# Minibinder variants against a Halobacteria cupin

The target is a Cupin type-2 domain-containing protein from Halobacteria.

Target sequence: MATMEKVSLDAVESRMGPASVKRALAGPLGTDNIALNHYELAPGESFGFGYHRHPDQEEVFLVQSGTATFETEDGDVRVGAGEAIRFAPGEWQRGHNEGDERVVALALGAPQEMGDTDMLRHCEECGGRTHNYVEMTANRDALVTRCAECDAETGRFT

Starting binder sequence: SLQEDLEALIELADKIFQRMVFWGGSSMTYDDFFDKLIKFASKVSGKLLDAAEYLQEFQREHPGELSDLQMYAFAVEYLEKVAE

Predicted complex (target, then binder):
Amino acid sequence: MATMEKVSLDAVESRMGPASVKRALAGPLGTDNIALNHYELAPGESFGFGYHRHPDQEEVFLVQSGTATFETEDGDVRVGAGEAIRFAPGEWQRGHNEGDERVVALALGAPQEMGDTDMLRHCEECGGRTHNYVEMTANRDALVTRCAECDAETGRFT
Amino acid sequence: SLQEDLEALIELADKIFQRMVFWGGSSMTYDDFFDKLIKFASKVSGKLLDAAEYLQEFQREHPGELSDLQMYAFAVEYLEKVAE
Repeated sequence: MATMEKVSLDAVESRMGPASVKRALAGPLGTDNIALNHYELAPGESFGFGYHRHPDQEEVFLVQSGTATFETEDGDVRVGAGEAIRFAPGEWQRGHNEGDERVVALALGAPQEMGDTDMLRHCEECGGRTHNYVEMTANRDALVTRCAECDAETGRFT
Repeated sequence: SLQEDLEALIELADKIFQRMVFWGGSSMTYDDFFDKLIKFASKVSGKLLDAAEYLQEFQREHPGELSDLQMYAFAVEYLEKVAE
């Protein structure tokens, strides 16, 4: 059983999602108690699929370059290079890149298991933010987010 | 039956794949994904086991050549084909 592991970021494949780059490091490092994701956000991109909360997991973002904006229950918080922000279990947040420079950041979650996630997205049919769920299309050509009230598609990711 | 085993395997794969790609905190790699399919298939079907092992090796040999959805769609299509 290995006690130390090292990985290069460029050896870890990027996962699909709203960010241009998301590299999940916990698997390659073999961590048992924390989740680690390394992100790159182009202008306009976000870390996650919407305004959300993790009921059991705390989450920390450390910004390495650029400036991320986190929408929170108390308003927006800007987090620049060399700064970090923490969300306690159950706190609502949405991190995104409102600027014109790429954001590079490390995200940590503990415990490693995030559990169910509450997520809100704007629904054009309902005229506001509603709870959304994620599903894979029947032909597996996309992940879609849908309004839980009216089933309208609110996002599509390939 | 083989068809019933296939349907169960695909249902498992759908749940695991969504967890791997959707949730930002996931630590799962493609090796972890296919290991779970191999474990299931080893209990129900040699054909599905051989297919799952092939798919894992295919992914290992072609990293980054397919998007996540392309890789998953290929895997399902391959499993469906070998179960025909």

Every structure and change in binding described here is a prediction, not a measurement.

## Helix 1, the loop and the charged contacts

Problem: Does F22W/Y30R weaken the interaction between the starting binder and the target?

Solution: No, the predicted interaction is essentially unaffected. In binder helix 1, W22 keeps the phenylalanine's contacts with target F49 and V134 but loses M119. In helix 2, Y30 rests against target R15, whereas R30 forms a salt bridge with target E13 and brings a like charge near R15. Gains and losses may cancel. The starting binder remains the parent, meaning the best design so far.

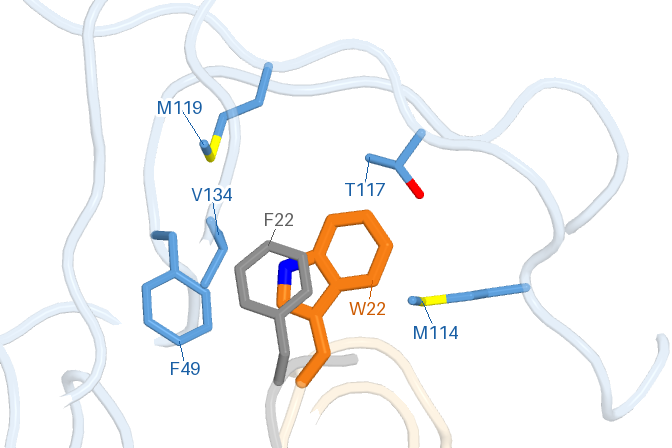
F22W, with the old side chain gray, the new one orange, and target F49, M114, T117, M119 and V134 blue. Only one of the repeated predictions is pictured each time, with dashes for its possible hydrogen bonds; only those that persist from model to model count as bonds in the text.

Problem: Imagine a binder that differs from the parent only by D14E. How does its affinity compare?

Solution: Its predicted affinity is higher. D14 in helix 1 forms a salt bridge with target R140. E14 instead lies against target M136 and hydrogen-bonds to its backbone, plausibly thanks to the extra methylene. Binder F17, Q18 and F22 gain contacts with target L143, V134 and T145, respectively, while binder T29 leaves target G27. This variant becomes the parent.

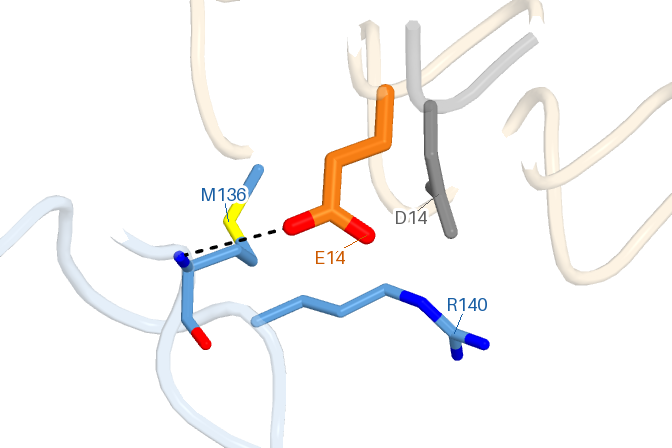
D14E beside target M136 and R140.

Problem: Does the T29W variant show enhanced affinity over the parent?

Solution: No, its computed affinity is diminished. T29 in the binder's loop sits against target P28. The tryptophan only grazes target Q112, and the binder adopts a different pose, suggesting that the large ring fits poorly in the original arrangement. T29 stays.

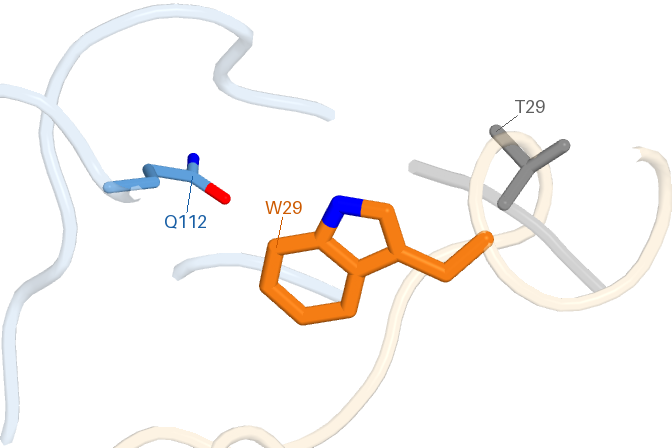
T29W near target Q112, with the old binder laid onto the new pose.

Problem: Is there any binding penalty from E80K?

Solution: Yes, a penalty is predicted. E80 in binder helix 4 forms a salt bridge with target R140, and lysine puts a positive charge beside that arginine. Repulsion is a likely cause. The helix 1 contacts with target L143, V134 and T145 also disappear. The parent keeps E80.

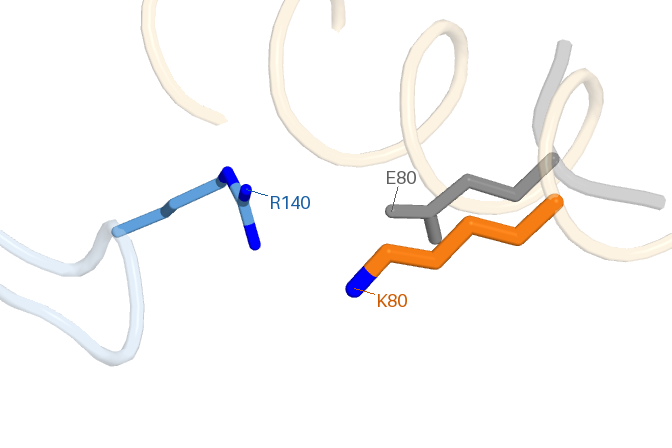
E80K beside target R140.

Problem: Suppose I introduce E14K/D68A. What happens to binding?

Solution: Predicted binding decreases. Binder E14 contacts target M136, while D68 in helix 4 lies against target R15 and M16, pairing with the arginine's charge and hydrogen-bonding to the methionine's backbone. Neither replacement holds a steady contact, and the pose changes. Either mutation could be responsible, and neither is kept.

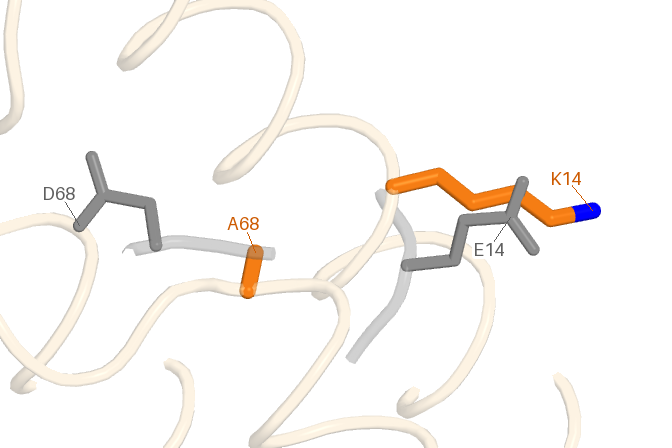
E14K/D68A, with the old binder laid onto the new pose.

## The pocket at target H52 and the patches at F49 and R140

Problem: Is G24T something I'd regret ordering, binding-wise?

Solution: No, it is expected to improve binding. G24 in the binder's loop makes backbone hydrogen bonds to target N37 and Y39. Threonine keeps the N37 bond, nestles against target Y39 and F47, and hydrogen-bonds to target H52 and E59. Its methyl and hydroxyl groups appear to suit this partly aromatic, partly polar pocket. The backbone at binder G25 and S26 also gains bonds to target Q57 and K22, respectively. G24T is carried forward.

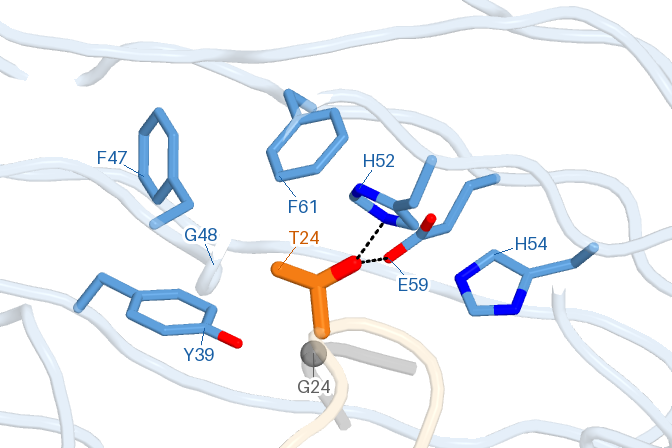
G24T among target Y39, F47, H52, H54, E59 and F61.

Problem: Does V76S weaken the interaction with the target?

Solution: Yes, the modelled interaction is far weaker. V76 in binder helix 4 leans on target R140, whose hydrocarbon stem can support a nonpolar neighbour. Serine may be too small and polar for that role, but the variant cannot be placed reliably on the target, so its contacts are unknown. V76 stays.

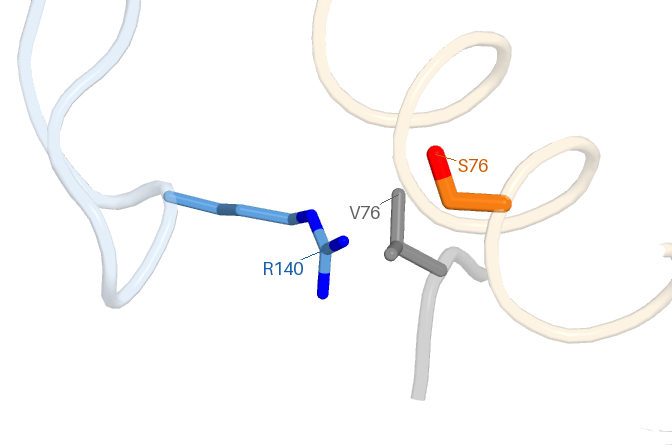
V76S beside target R140.

Problem: Picture the parent with F22I as its only change. How does its affinity compare?

Solution: Its computed affinity is higher. In helix 1, isoleucine retains the contacts with target F49 and V134 and gives up those with M119 and T145. Binder S27 also comes to rest on target A26. The contacts alone do not explain the gain, though a compact, branched side chain may fit better than a ring. This variant becomes the parent.

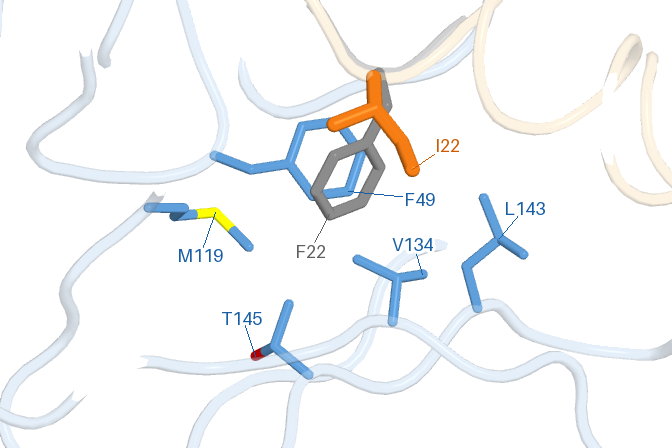
F22I among target F49, M119, V134, L143 and T145.

Problem: Does the V76M variant show enhanced affinity over the parent?

Solution: No, predicted affinity is comparable. Methionine in helix 4 lies against target R140, as valine does. Together with the serine result, this suggests that nonpolar character matters more here than exact shape. The parent is unchanged.

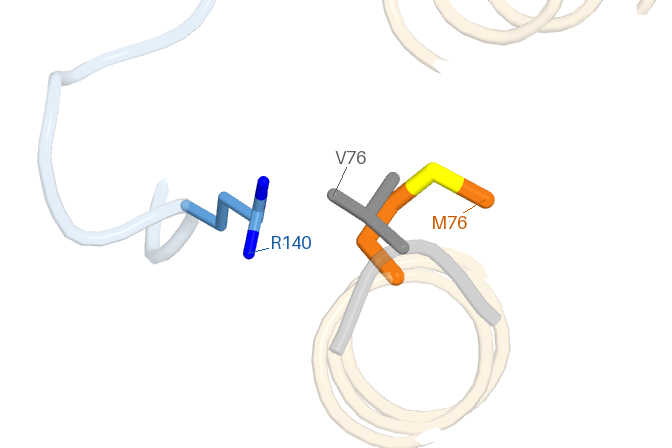
V76M beside target R140.

Problem: Does A13S/R19E carry any binding penalty?

Solution: None; the prediction is a bonus. Both positions lie in binder helix 1, where neither A13 nor S13 touches the target steadily. R19 hydrogen-bonds to the backbone of target G115, whereas E19 rests on target M114. Binder W23 trades target H54 for D118, and binder T24 gains packing against target H52 and a backbone bond to Y39. The loop may be better seated, but neither mutation can be credited alone. Both are carried forward.

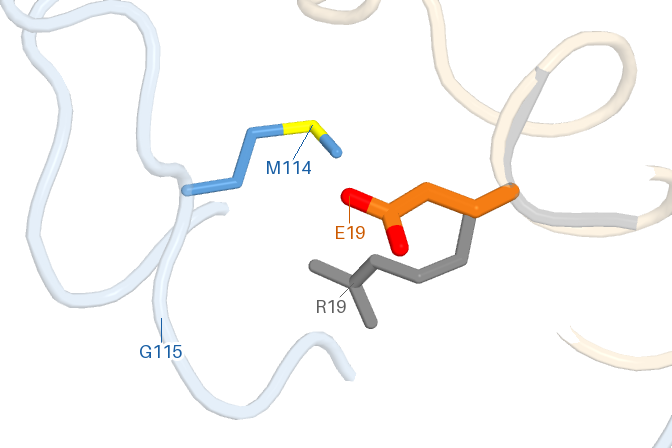
R19E beside target M114 and G115.

Problem: Suppose I introduce V76M into this new parent. What happens to binding?

Solution: Modelled binding stays put. The methionine in helix 4 again takes over valine's contact with target R140. Binder E14 picks up a contact with target M136, while binder L69 loses one with target D141. Either nonpolar side chain seems acceptable, and V76 stays.

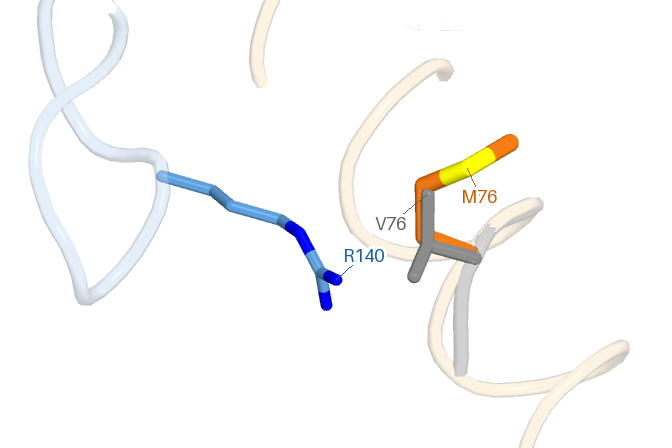
V76M next to target R140.

## Around target R15 and M114

Problem: As far as binding goes, would I regret ordering D68Y?

Solution: Probably; predicted binding gets much worse. Tyrosine in helix 4 still touches target R15 and M16, but lacks the aspartate's salt bridge and its hydrogen bond to the target backbone. Packing alone seems a poor substitute for these polar links. Contacts shift elsewhere too, with binder W23 leaving target D118 and binder T24 losing its packing against target H52. The parent keeps D68.

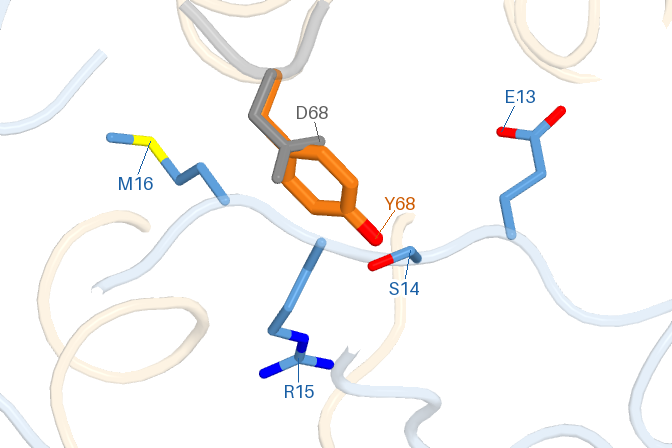
D68Y alongside target E13, S14, R15 and M16.

Problem: Does M20Q weaken the binder's hold on the target?

Solution: Yes, it is predicted to weaken it greatly. M20 in helix 1 lies against target R15. Glutamine gives up that contact and makes a backbone hydrogen bond to target K22. Binder Q18 and T24 also lose hydrogen bonds to target V134 and Y39, respectively. A polar amide probably covers the arginine's stem less well than methionine does. M20 stays.

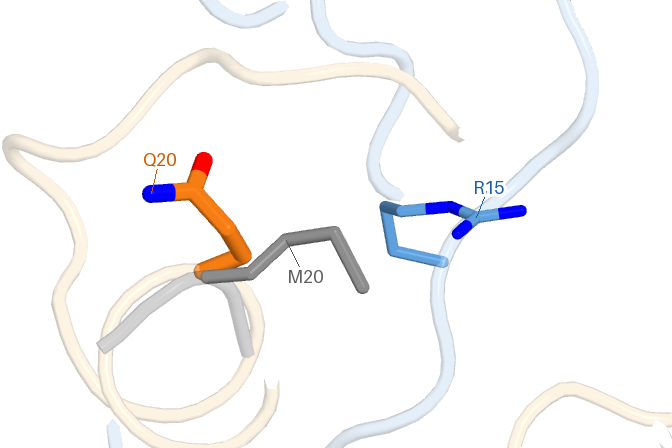
M20Q beside target R15.

Problem: Imagine a variant that differs from the parent only by W23H. How does its affinity compare?

Solution: Its expected affinity is far lower. W23 in the binder's loop spreads across target H52, M114, T117, D118 and M119. Histidine keeps the backbone bond to target K22 and adds a hydrogen bond to T117, but its packing reaches only M114 and T117. The smaller ring likely leaves the site underfilled. W23 is retained.

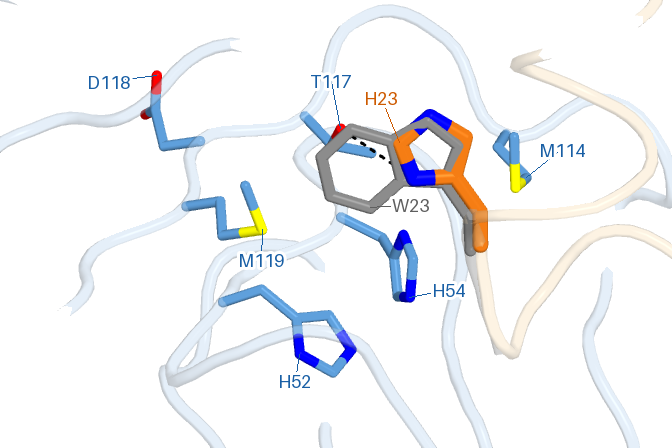
W23H among target H52, H54, M114, T117, D118 and M119.

## Around target R140, M16 and Q57

Problem: Does E80I enhance affinity relative to the parent?

Solution: No, computed affinity is comparable. Isoleucine in helix 4 loses the salt bridge and only brushes target R140, and binder L69 leaves target D141. The bridge thus looks dispensable, which suggests that the E80K penalty comes from adding a positive charge. The parent is unchanged.

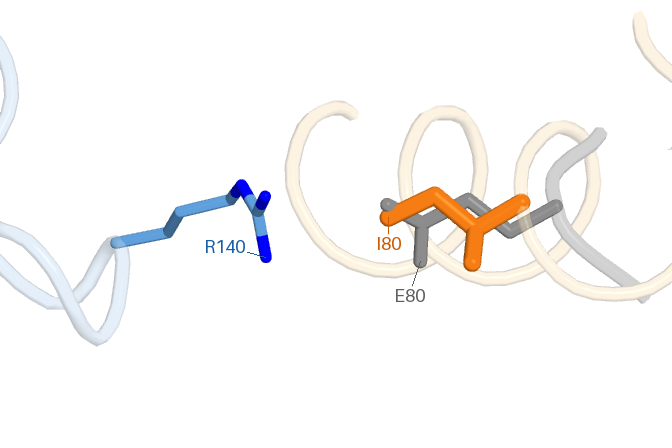
E80I beside target R140.

Problem: Is there any binding penalty from L69S/Y72F?

Solution: Yes, a large one is predicted. In helix 4, L69 spans target M16, D141, A142 and T158, while serine reaches only D141. F72 preserves the tyrosine's contacts with target M136 and R140. Binder M20 also comes away from target R15. Lost leucine packing is a plausible cause, but its effect cannot be separated from that of removing the tyrosine hydroxyl. Neither mutation is kept.

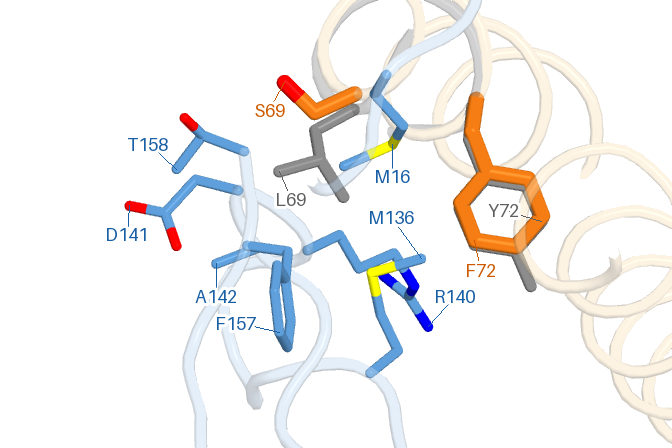
L69S/Y72F among target M16, M136, R140, D141, A142, F157 and T158.

Problem: If I introduce F17R, what happens to binding?

Solution: Predicted binding decreases sharply. F17 in helix 1 sits in a hydrophobic patch formed by target M16, M136 and L143. Burying a charge there is probably costly, though the variant yields no trustworthy pose from which to read new contacts. F17 stays.

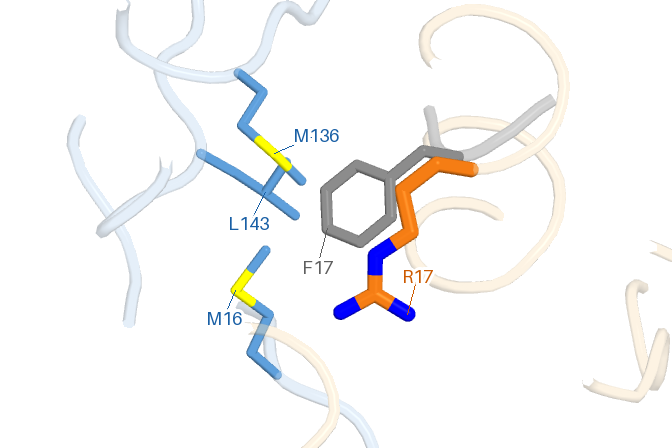
F17R near target M16, M136 and L143.

Problem: Is G25M an order I'd regret, in terms of binding?

Solution: Probably; binding is expected to get worse. G25 in the binder's loop makes a backbone hydrogen bond to target Q57. Methionine loses that bond and presses against target Q57, E59, F61, A107, L108 and G109. Meanwhile, binder T24 loses its hold on target H52, and binder W23 slips from target D118 to H54. The added bulk seems to unsettle its neighbours. G25 stays.

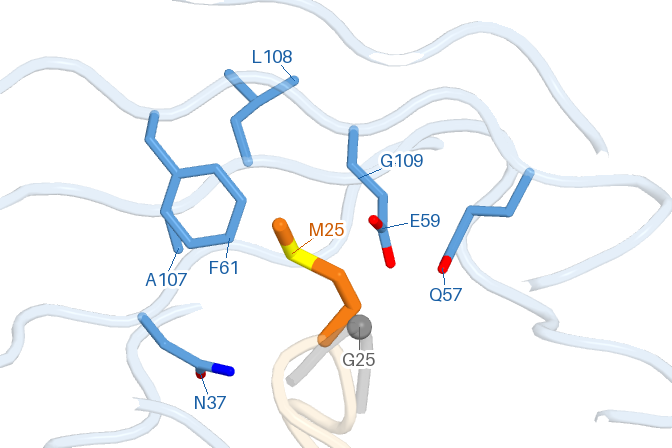
G25M among target N37, Q57, E59, F61, A107, L108 and G109.

## The whole interface

The best design in the series carries A13S/D14E/R19E/F22I/G24T. It is predicted to bind far better than the starting binder, and its interface is modelled with confidence.

Final binder sequence: SLQEDLEALIELSEKIFQEMVIWTGSSMTYDDFFDKLIKFASKVSGKLLDAAEYLQEFQREHPGELSDLQMYAFAVEYLEKVAE

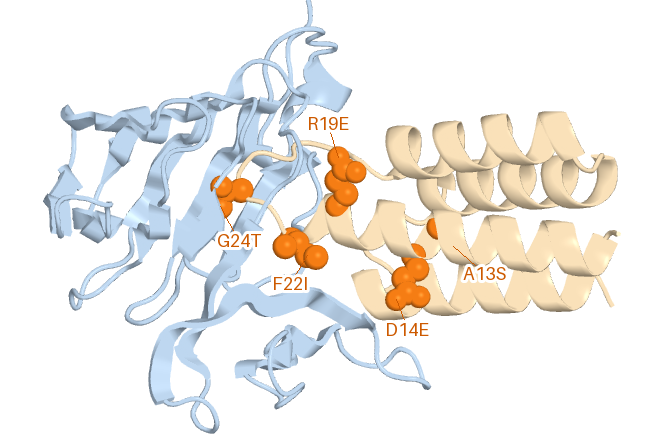
The final complex, with the target pale blue, the binder pale orange, and side chains that differ from the start as orange spheres.

The predictions favor a binder loop that fits the pocket around target H52 closely: a broad tryptophan at position 23, a small hydrogen-bonding threonine at 24, and glycine at 25. Binder S26 and S27 add hydrogen bonds nearby, though no variant tests them.

In helix 1, they favor hydrophobic side chains: F17 against target M16, M136 and L143, M20 against target R15, and I22 against target F49 and V134. Glutamate is preferred to aspartate at binder position 14, although it holds no steady contact in the final model. Binder S13 and E19 are supported only as a pair.

In helix 4, they favor aspartate at 68 to pair with target R15, and valine or methionine at 76 against target R140. Binder L69 and Y72 are best kept together, while position 80 accepts glutamate or isoleucine.

The binder changes they disfavor are a positive charge at 17 or 80, a polar replacement at 20 or 76, a smaller ring at 23, loss of the acid at 68, and extra bulk at 25 or 29.